# Replacements in a minibinder against a Solitalea lipocalin-like protein

The site on this lipocalin-like domain-containing protein from Solitalea posed a mixed chemical problem. Its strands presented aliphatic and aromatic side chains, while the adjoining loops were rich in acids. A binder had to cover the nonpolar surface without stripping water from carboxylates that then lacked partners.

Target sequence: MVNVSLSSKSMRPLILLFFLLQAFAFNSCKKDDPTPPVPDTGKELQAKLLGKWSVENVDIKQYENDKLDEDASGSAEFEEEEFVITFYEDRLVFTSDGESDTYEISYDSINSFRYGLGTGLYEAEVEFEDGKLIWKEKASISSTQRIEVTITLHKSKST

Starting binder, 92 residues: MKLKSAEELIEMFEILLEAGFFRKAEKFLENRKNFPQLSEEQFEKLRKLFEEKKADKEKNPEKYKHPFNGLRALQYYVALKQISDPKKYKKQ

Folding the sequences together gives this model.
Amino acid sequence: MVNVSLSSKSMRPLILLFFLLQAFAFNSCKKDDPTPPVPDTGKELQAKLLGKWSVENVDIKQYENDKLDEDASGSAEFEEEEFVITFYEDRLVFTSDGESDTYEISYDSINSFRYGLGTGLYEAEVEFEDGKLIWKEKASISSTQRIEVTITLHKSKST
Amino acid sequence: MKLKSAEELIEMFEILLEAGFFRKAEKFLENRKNFPQLSEEQFEKLRKLFEEKKADKEKNPEKYKHPFNGLRALQYYVALKQISDPKKYKKQ
């Protein structure tokens, strides 16, 4: 297997440089500046997500041949900062029960990002509703089984 | 949410460990009476596995990050949370 960490190594310097160039472009937009940068919808999502979010609820729906499997499905509510998800420019951190796990992240569009380790990437679609983040994922876990996850979060005051 | 067989409970436990949810796996072990499907021998095997994997994590921490089974790990985190706090989740 090819070592795919190259994307994380090559992405960090470019992301920082790109961020700095965007700051300079903003400073130039009102004066004799060149054509303004084309909006990067992934950058717009990144800006909305950056920081610490407290999970309110995780809802799990598993389907067996397109029928809801109630025994494999359910939801749980979480207290403030009991389960925390923190978005960074180049990584995503899940923290619960004093344990943290870090994934690589790619902000793809105004409403989607991918995260994972190496070749294992998950795709998430997001909505913002009443100041909350609604994070949705779907995956096939076998030829007859799929899982749908919905995570509801609010922005944590602490950074 | 309800796990039905000893094999499914063992799979849940193994996925929690592979994803690095050691404190959640520890809570599983602490809730022995909530898992009558598991024999005492099976629980002892899980306890030994926990200690082995915990020691291995200290040497090889990258092996115990949320792997491509991350949604399964979240599923089992929800299940364990419901089992561990039945007063809170009797309505779910």

All structures and binding changes described here were computed, with nothing measured at the bench. In the starting model, binder helix 4 lay across the strands, and helix 2 met the target's Asp97 and Glu99.

## Trial 1

Replacing binder residues Lys24 with Asn, Arg72 with Phe and Gln92 with Ile had a strongly negative predicted effect. Lys24 had bonded to target Ser96 and Asp97, whereas Asn24 found no lasting partner. Ile92 gained packing on target Lys61 and Gly74 in a shifted pose, but the lost charge pairing may have mattered more.

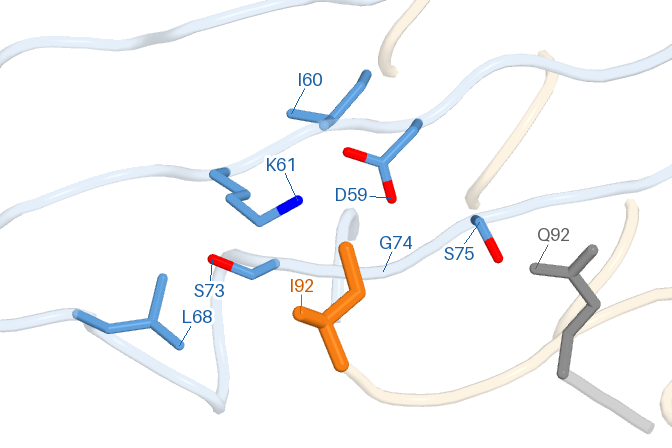
Gln92 to Ile near target Lys61 and Gly74, with the old side chain gray, the new one orange and target residues blue. Each close-up shows one of several predicted models, with close polar atoms joined by dashes; the text counts only contacts that most of the models share.

## Trial 2

Lys2 to Glu, Arg72 to Gly and Tyr89 to Glu ranked worse than the start. Position 2 lost its backbone hydrogen bond with target Asp71, and position 89 gave up packing on target Ala76 and bonding to Glu77. Added negative charge plausibly suited this acidic surface poorly.

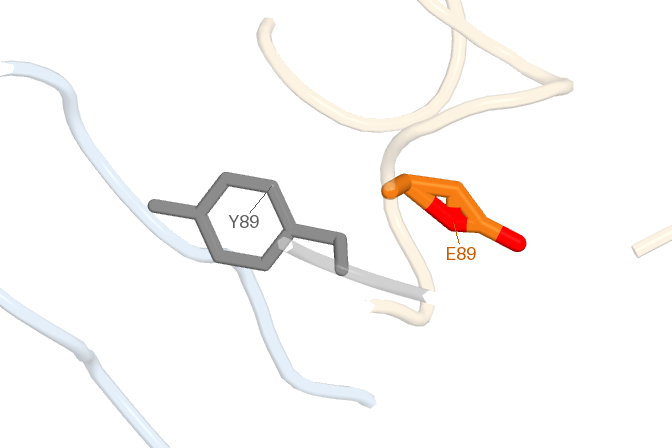
Tyr89 to Glu, with no target residue near enough to draw.

## Trial 3

Met1 to Arg, Pro67 to Phe and Lys88 to Phe left the ranking essentially unchanged. Arg1 lacked methionine's packing around target Ile60, and position 67 lost its backbone bond to target Tyr122. Binder Asn69 bonded to that tyrosine instead, perhaps compensating.

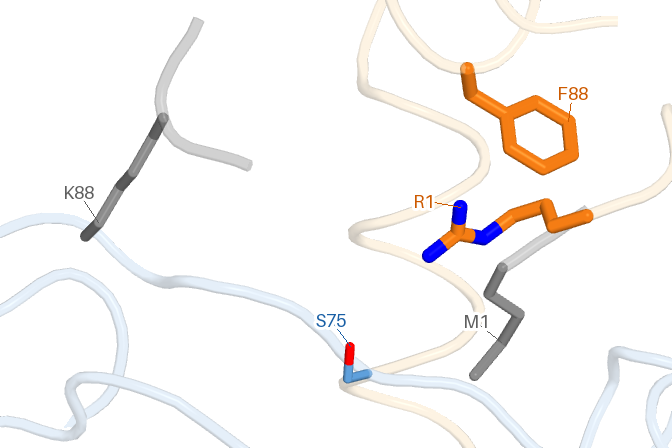
Met1 to Arg and Lys88 to Phe, with target Ser75.

## Trial 4

His66 to Asn with Lys81 to Ser underperformed badly in silico. His66 had hydrogen-bonded to target Asp101, and Lys81 had formed a salt bridge with target Glu82. Either loss could have mattered, but the variant could not be placed reliably. The starting design stayed in use.

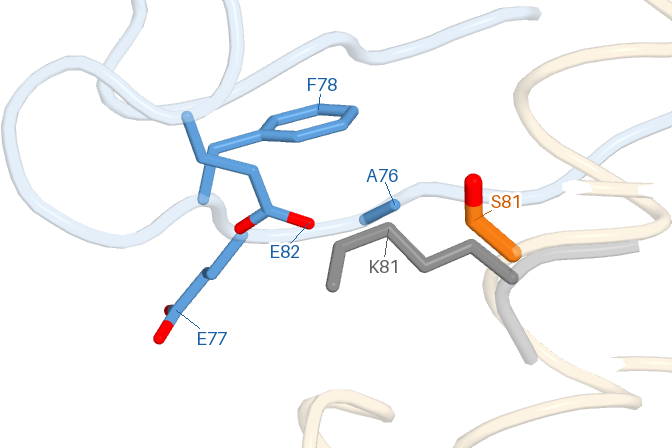
Lys81 to Ser, with target Ala76, Phe78 and Glu82.

## Trial 5

With Phe22 to Leu, Arg23 to Asn and Lys88 to Arg, the modelled interface improved. Positions 22 and 23 kept their backbone bonds to target Glu99, and Asn23 added a hydrogen bond to the backbone of target Asp97. Arg88 made no lasting contact. The short amide may have fitted this loop well, although the pose also moved and no replacement was tested alone. All three were carried forward.

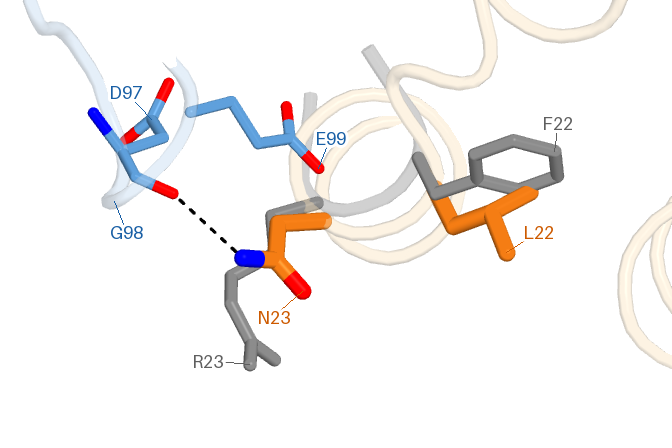
Arg23 to Asn and Phe22 to Leu beside target Asp97, Gly98 and Glu99.

## Trial 6

Lys2 to Glu, Lys24 to Met and Leu71 to Pro ranked far worse than the best design so far. The lysines' salt bridges, to target Asp71 and Glu99 respectively, disappeared. Pro71 still touched target Tyr122, Ile147 and Val149, but proline lacks an amide hydrogen and may have strained helix 4.

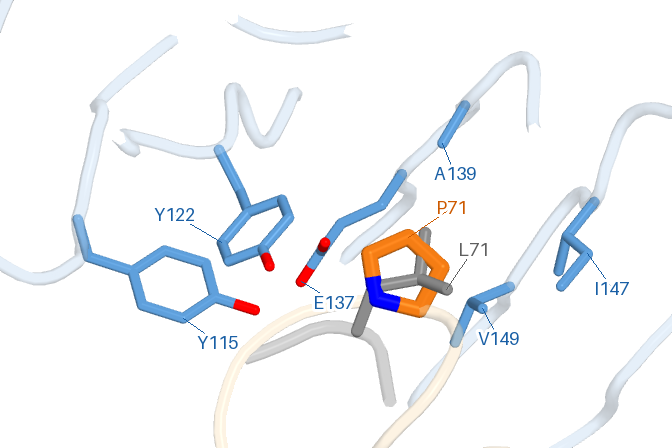
Leu71 to Pro among target Tyr122, Ile147 and Val149.

## Trial 7

Glu8 to Leu with Phe21 to His outperformed the best design so far in silico. Leu8 rested against target Asp71, which glutamate may have been repelled by. His21 kept the packing on target Glu99 and added a hydrogen bond to Asp101, something a phenyl ring cannot donate. Binder Lys4 and Ser5 also gained bonds to target Ser73 and Asp71. Both replacements were kept.

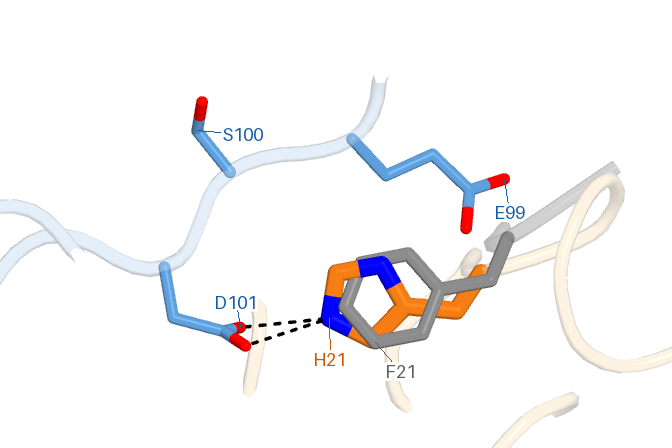
Phe21 to His beside target Glu99, Ser100 and Asp101.

## Trial 8

Lys24 to Ile and Leu74 to Ile were predicted to destabilize the complex greatly. Ile24 touched target Asp97 but lost the bonds to Ser96 and Glu99, while Ile74 no longer reached target Phe83. Lost charge and a β-branched side chain in helix 4 were both possible causes.

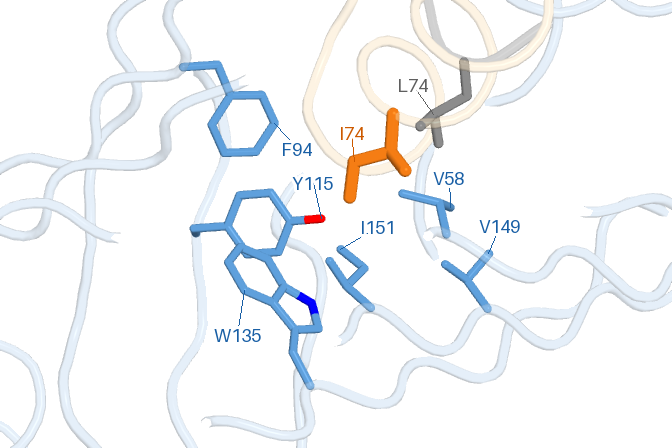
Leu74 to Ile, with target Phe94 and Ile151.

## Trial 9

The predicted effect of Leu3 to Ile with Leu22 to Met was negative. Local contacts did not explain it: position 3 still grazed target Asp71, and position 22 kept its backbone bond to target Glu99. The binder did move, losing bonds made by its Lys4 and Ser5.

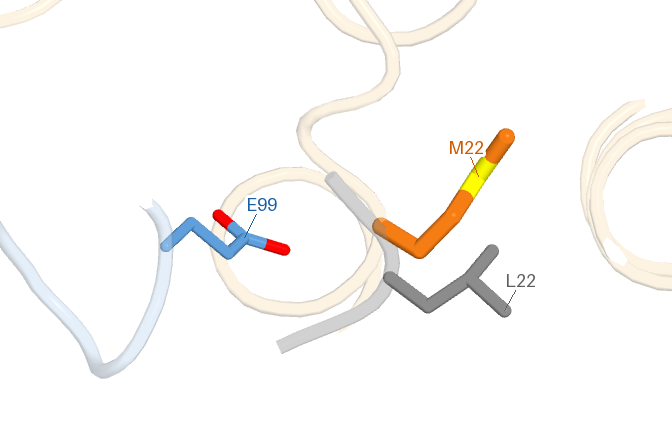
Leu22 to Met beside target Glu99.

## Trial 10

His21 to Ser, Asn23 to Lys and Lys24 to Ala ranked far worse. The original residues had formed a polar network with target Ser96, Asp97, Glu99 and Asp101. Dismantling it was a likely cause, though no dependable pose emerged to confirm this.

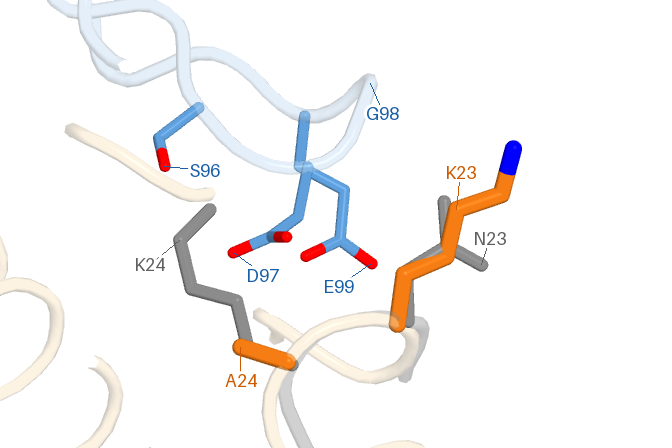
Asn23 to Lys and Lys24 to Ala, overlaid on the earlier pose beside target Ser96 through Glu99.

## Trial 11

Leu8 to Phe, Arg72 to Tyr and Tyr77 to Trp were about neutral in silico and were not adopted. Phe8 still lay against target Asp71, and position 72 remained without a steady partner. Trp77 kept target Phe83 but lost Phe94, Ser96 and the bond to Asp101, suggesting some tolerance there.

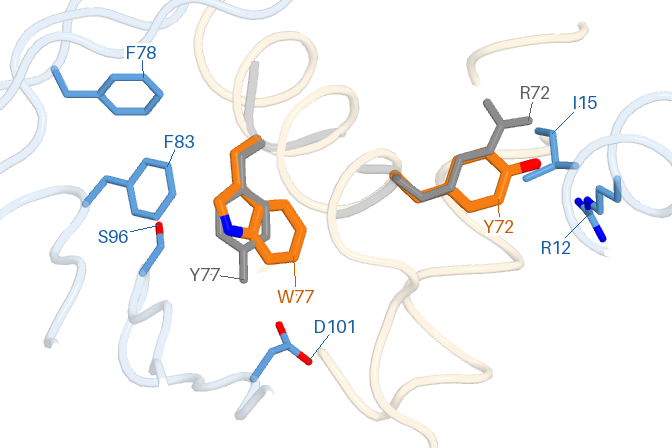
Tyr77 to Trp and Arg72 to Tyr, with target residues including Phe83, Ser96 and Asp101.

## Trial 12

After Asn23 to Arg and Phe68 to His, the modelled interface deteriorated sharply. Restoring arginine removed the bond to the backbone of target Asp97, and binder His21 and Lys24 lost packing. Phe68 had only brushed the target, so position 23 seemed the likelier cause.

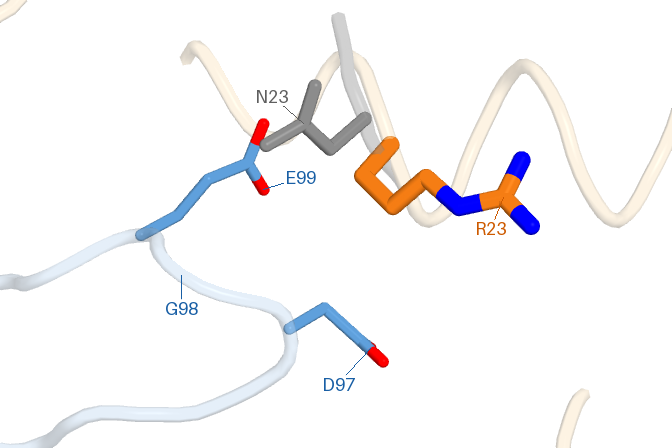
Asn23 to Arg beside target Asp97, Gly98 and Glu99.

## Trial 13

His21 to Ile with Val78 to Leu underperformed by a wide margin in silico, leaving the pose uncertain. Isoleucine could not supply histidine's bond to target Asp101. Leucine may also have been too bulky where Val78 had nestled against target Val58, Ile60 and Gly74 through Ala76.

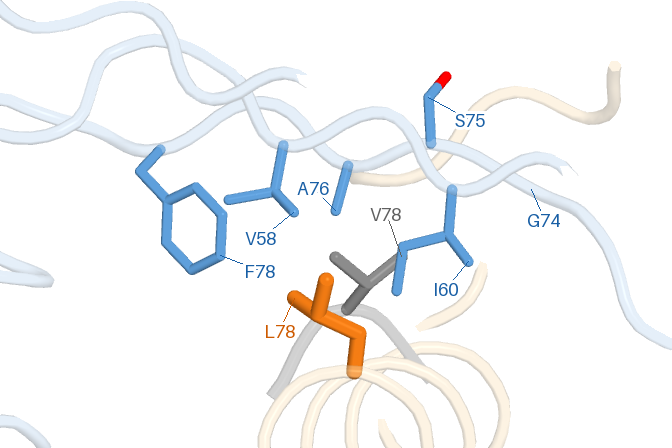
Val78 to Leu, with target Val58, Ile60 and Ala76.

## Trial 14

Lys4 to Thr and Gly70 to Pro made little predicted difference and were not kept. Pro70 packed against target Phe94, Tyr103, Tyr115 and Tyr122, which glycine had scarcely reached. That gain may have been offset as binder positions 4, 5 and 8 lost their hold on target Asp71.

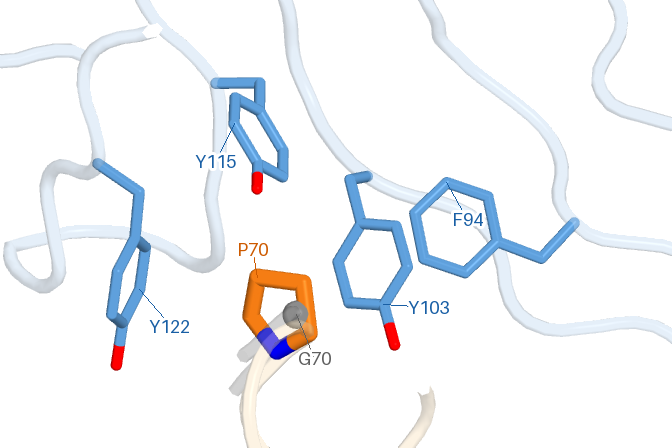
Gly70 to Pro among target Phe94, Tyr103, Tyr115 and Tyr122.

## Trial 15

Ser5 to Asn, Lys24 to His and Val78 to Asp were predicted to be strongly destabilizing, and gave no trustworthy pose. Ser5 had bonded to target Asp71, and Lys24 had paired with target Glu99. Besides disturbing those contacts, the variant probably paid for placing a carboxylate where valine had met nonpolar strands.

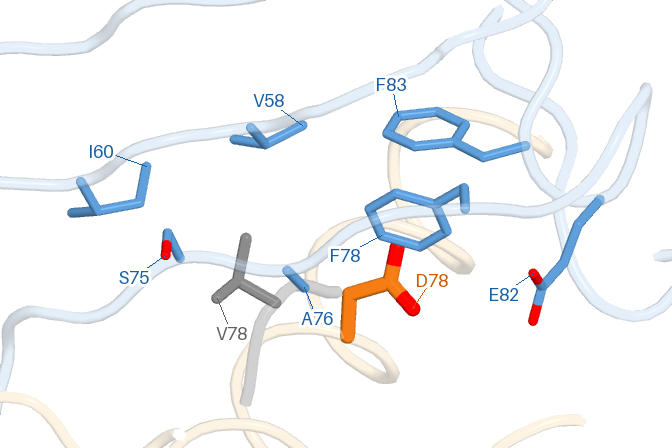
Val78 to Asp, overlaid on the earlier pose near target Val58, Ile60 and Phe83.

## The resulting design

The best design overall came from trial 7 and carried Glu8 to Leu, Phe21 to His, Phe22 to Leu, Arg23 to Asn and Lys88 to Arg. It ranked far better than the start, with a confidently predicted interface.

Final sequence: MKLKSAELLIEMFEILLEAGHLNKAEKFLENRKNFPQLSEEQFEKLRKLFEEKKADKEKNPEKYKHPFNGLRALQYYVALKQISDPKRYKKQ

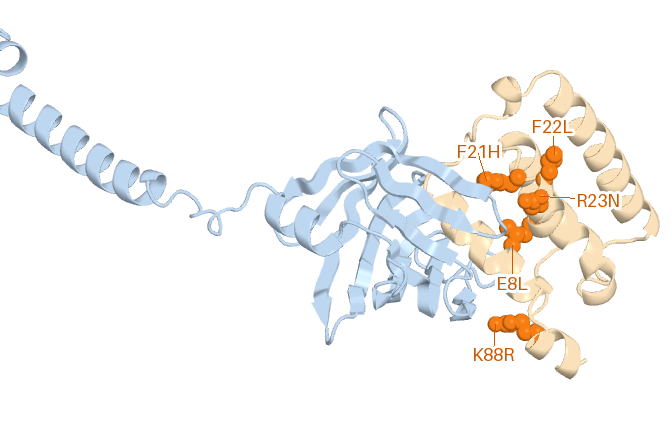
The final complex, with the target pale blue, the binder pale orange and side chains differing from the start as orange spheres.

The predictions favored a binder whose Leu71, Leu74, Tyr77 and compact Val78 covered the target's nonpolar strands, flanked by hydrogen bonds from Gln75 and Gln82 and a salt bridge from Lys81. Against target Ser96 through Asp101, they favored donors and positive charge: binder His21, Asn23 and Lys24, supported by Lys27 and His66. Near target Asp71, the preferred design offered hydrogen bonds from Lys4 and Ser5 and a nonpolar residue at position 8.

The models argued against replacing Lys24, since every variant lacking it ranked far worse. They also disfavored added acids, long basic side chains at binder position 23, and extra bulk or charge at position 78. Because replacements always came in groups, each of these preferences remained an inference.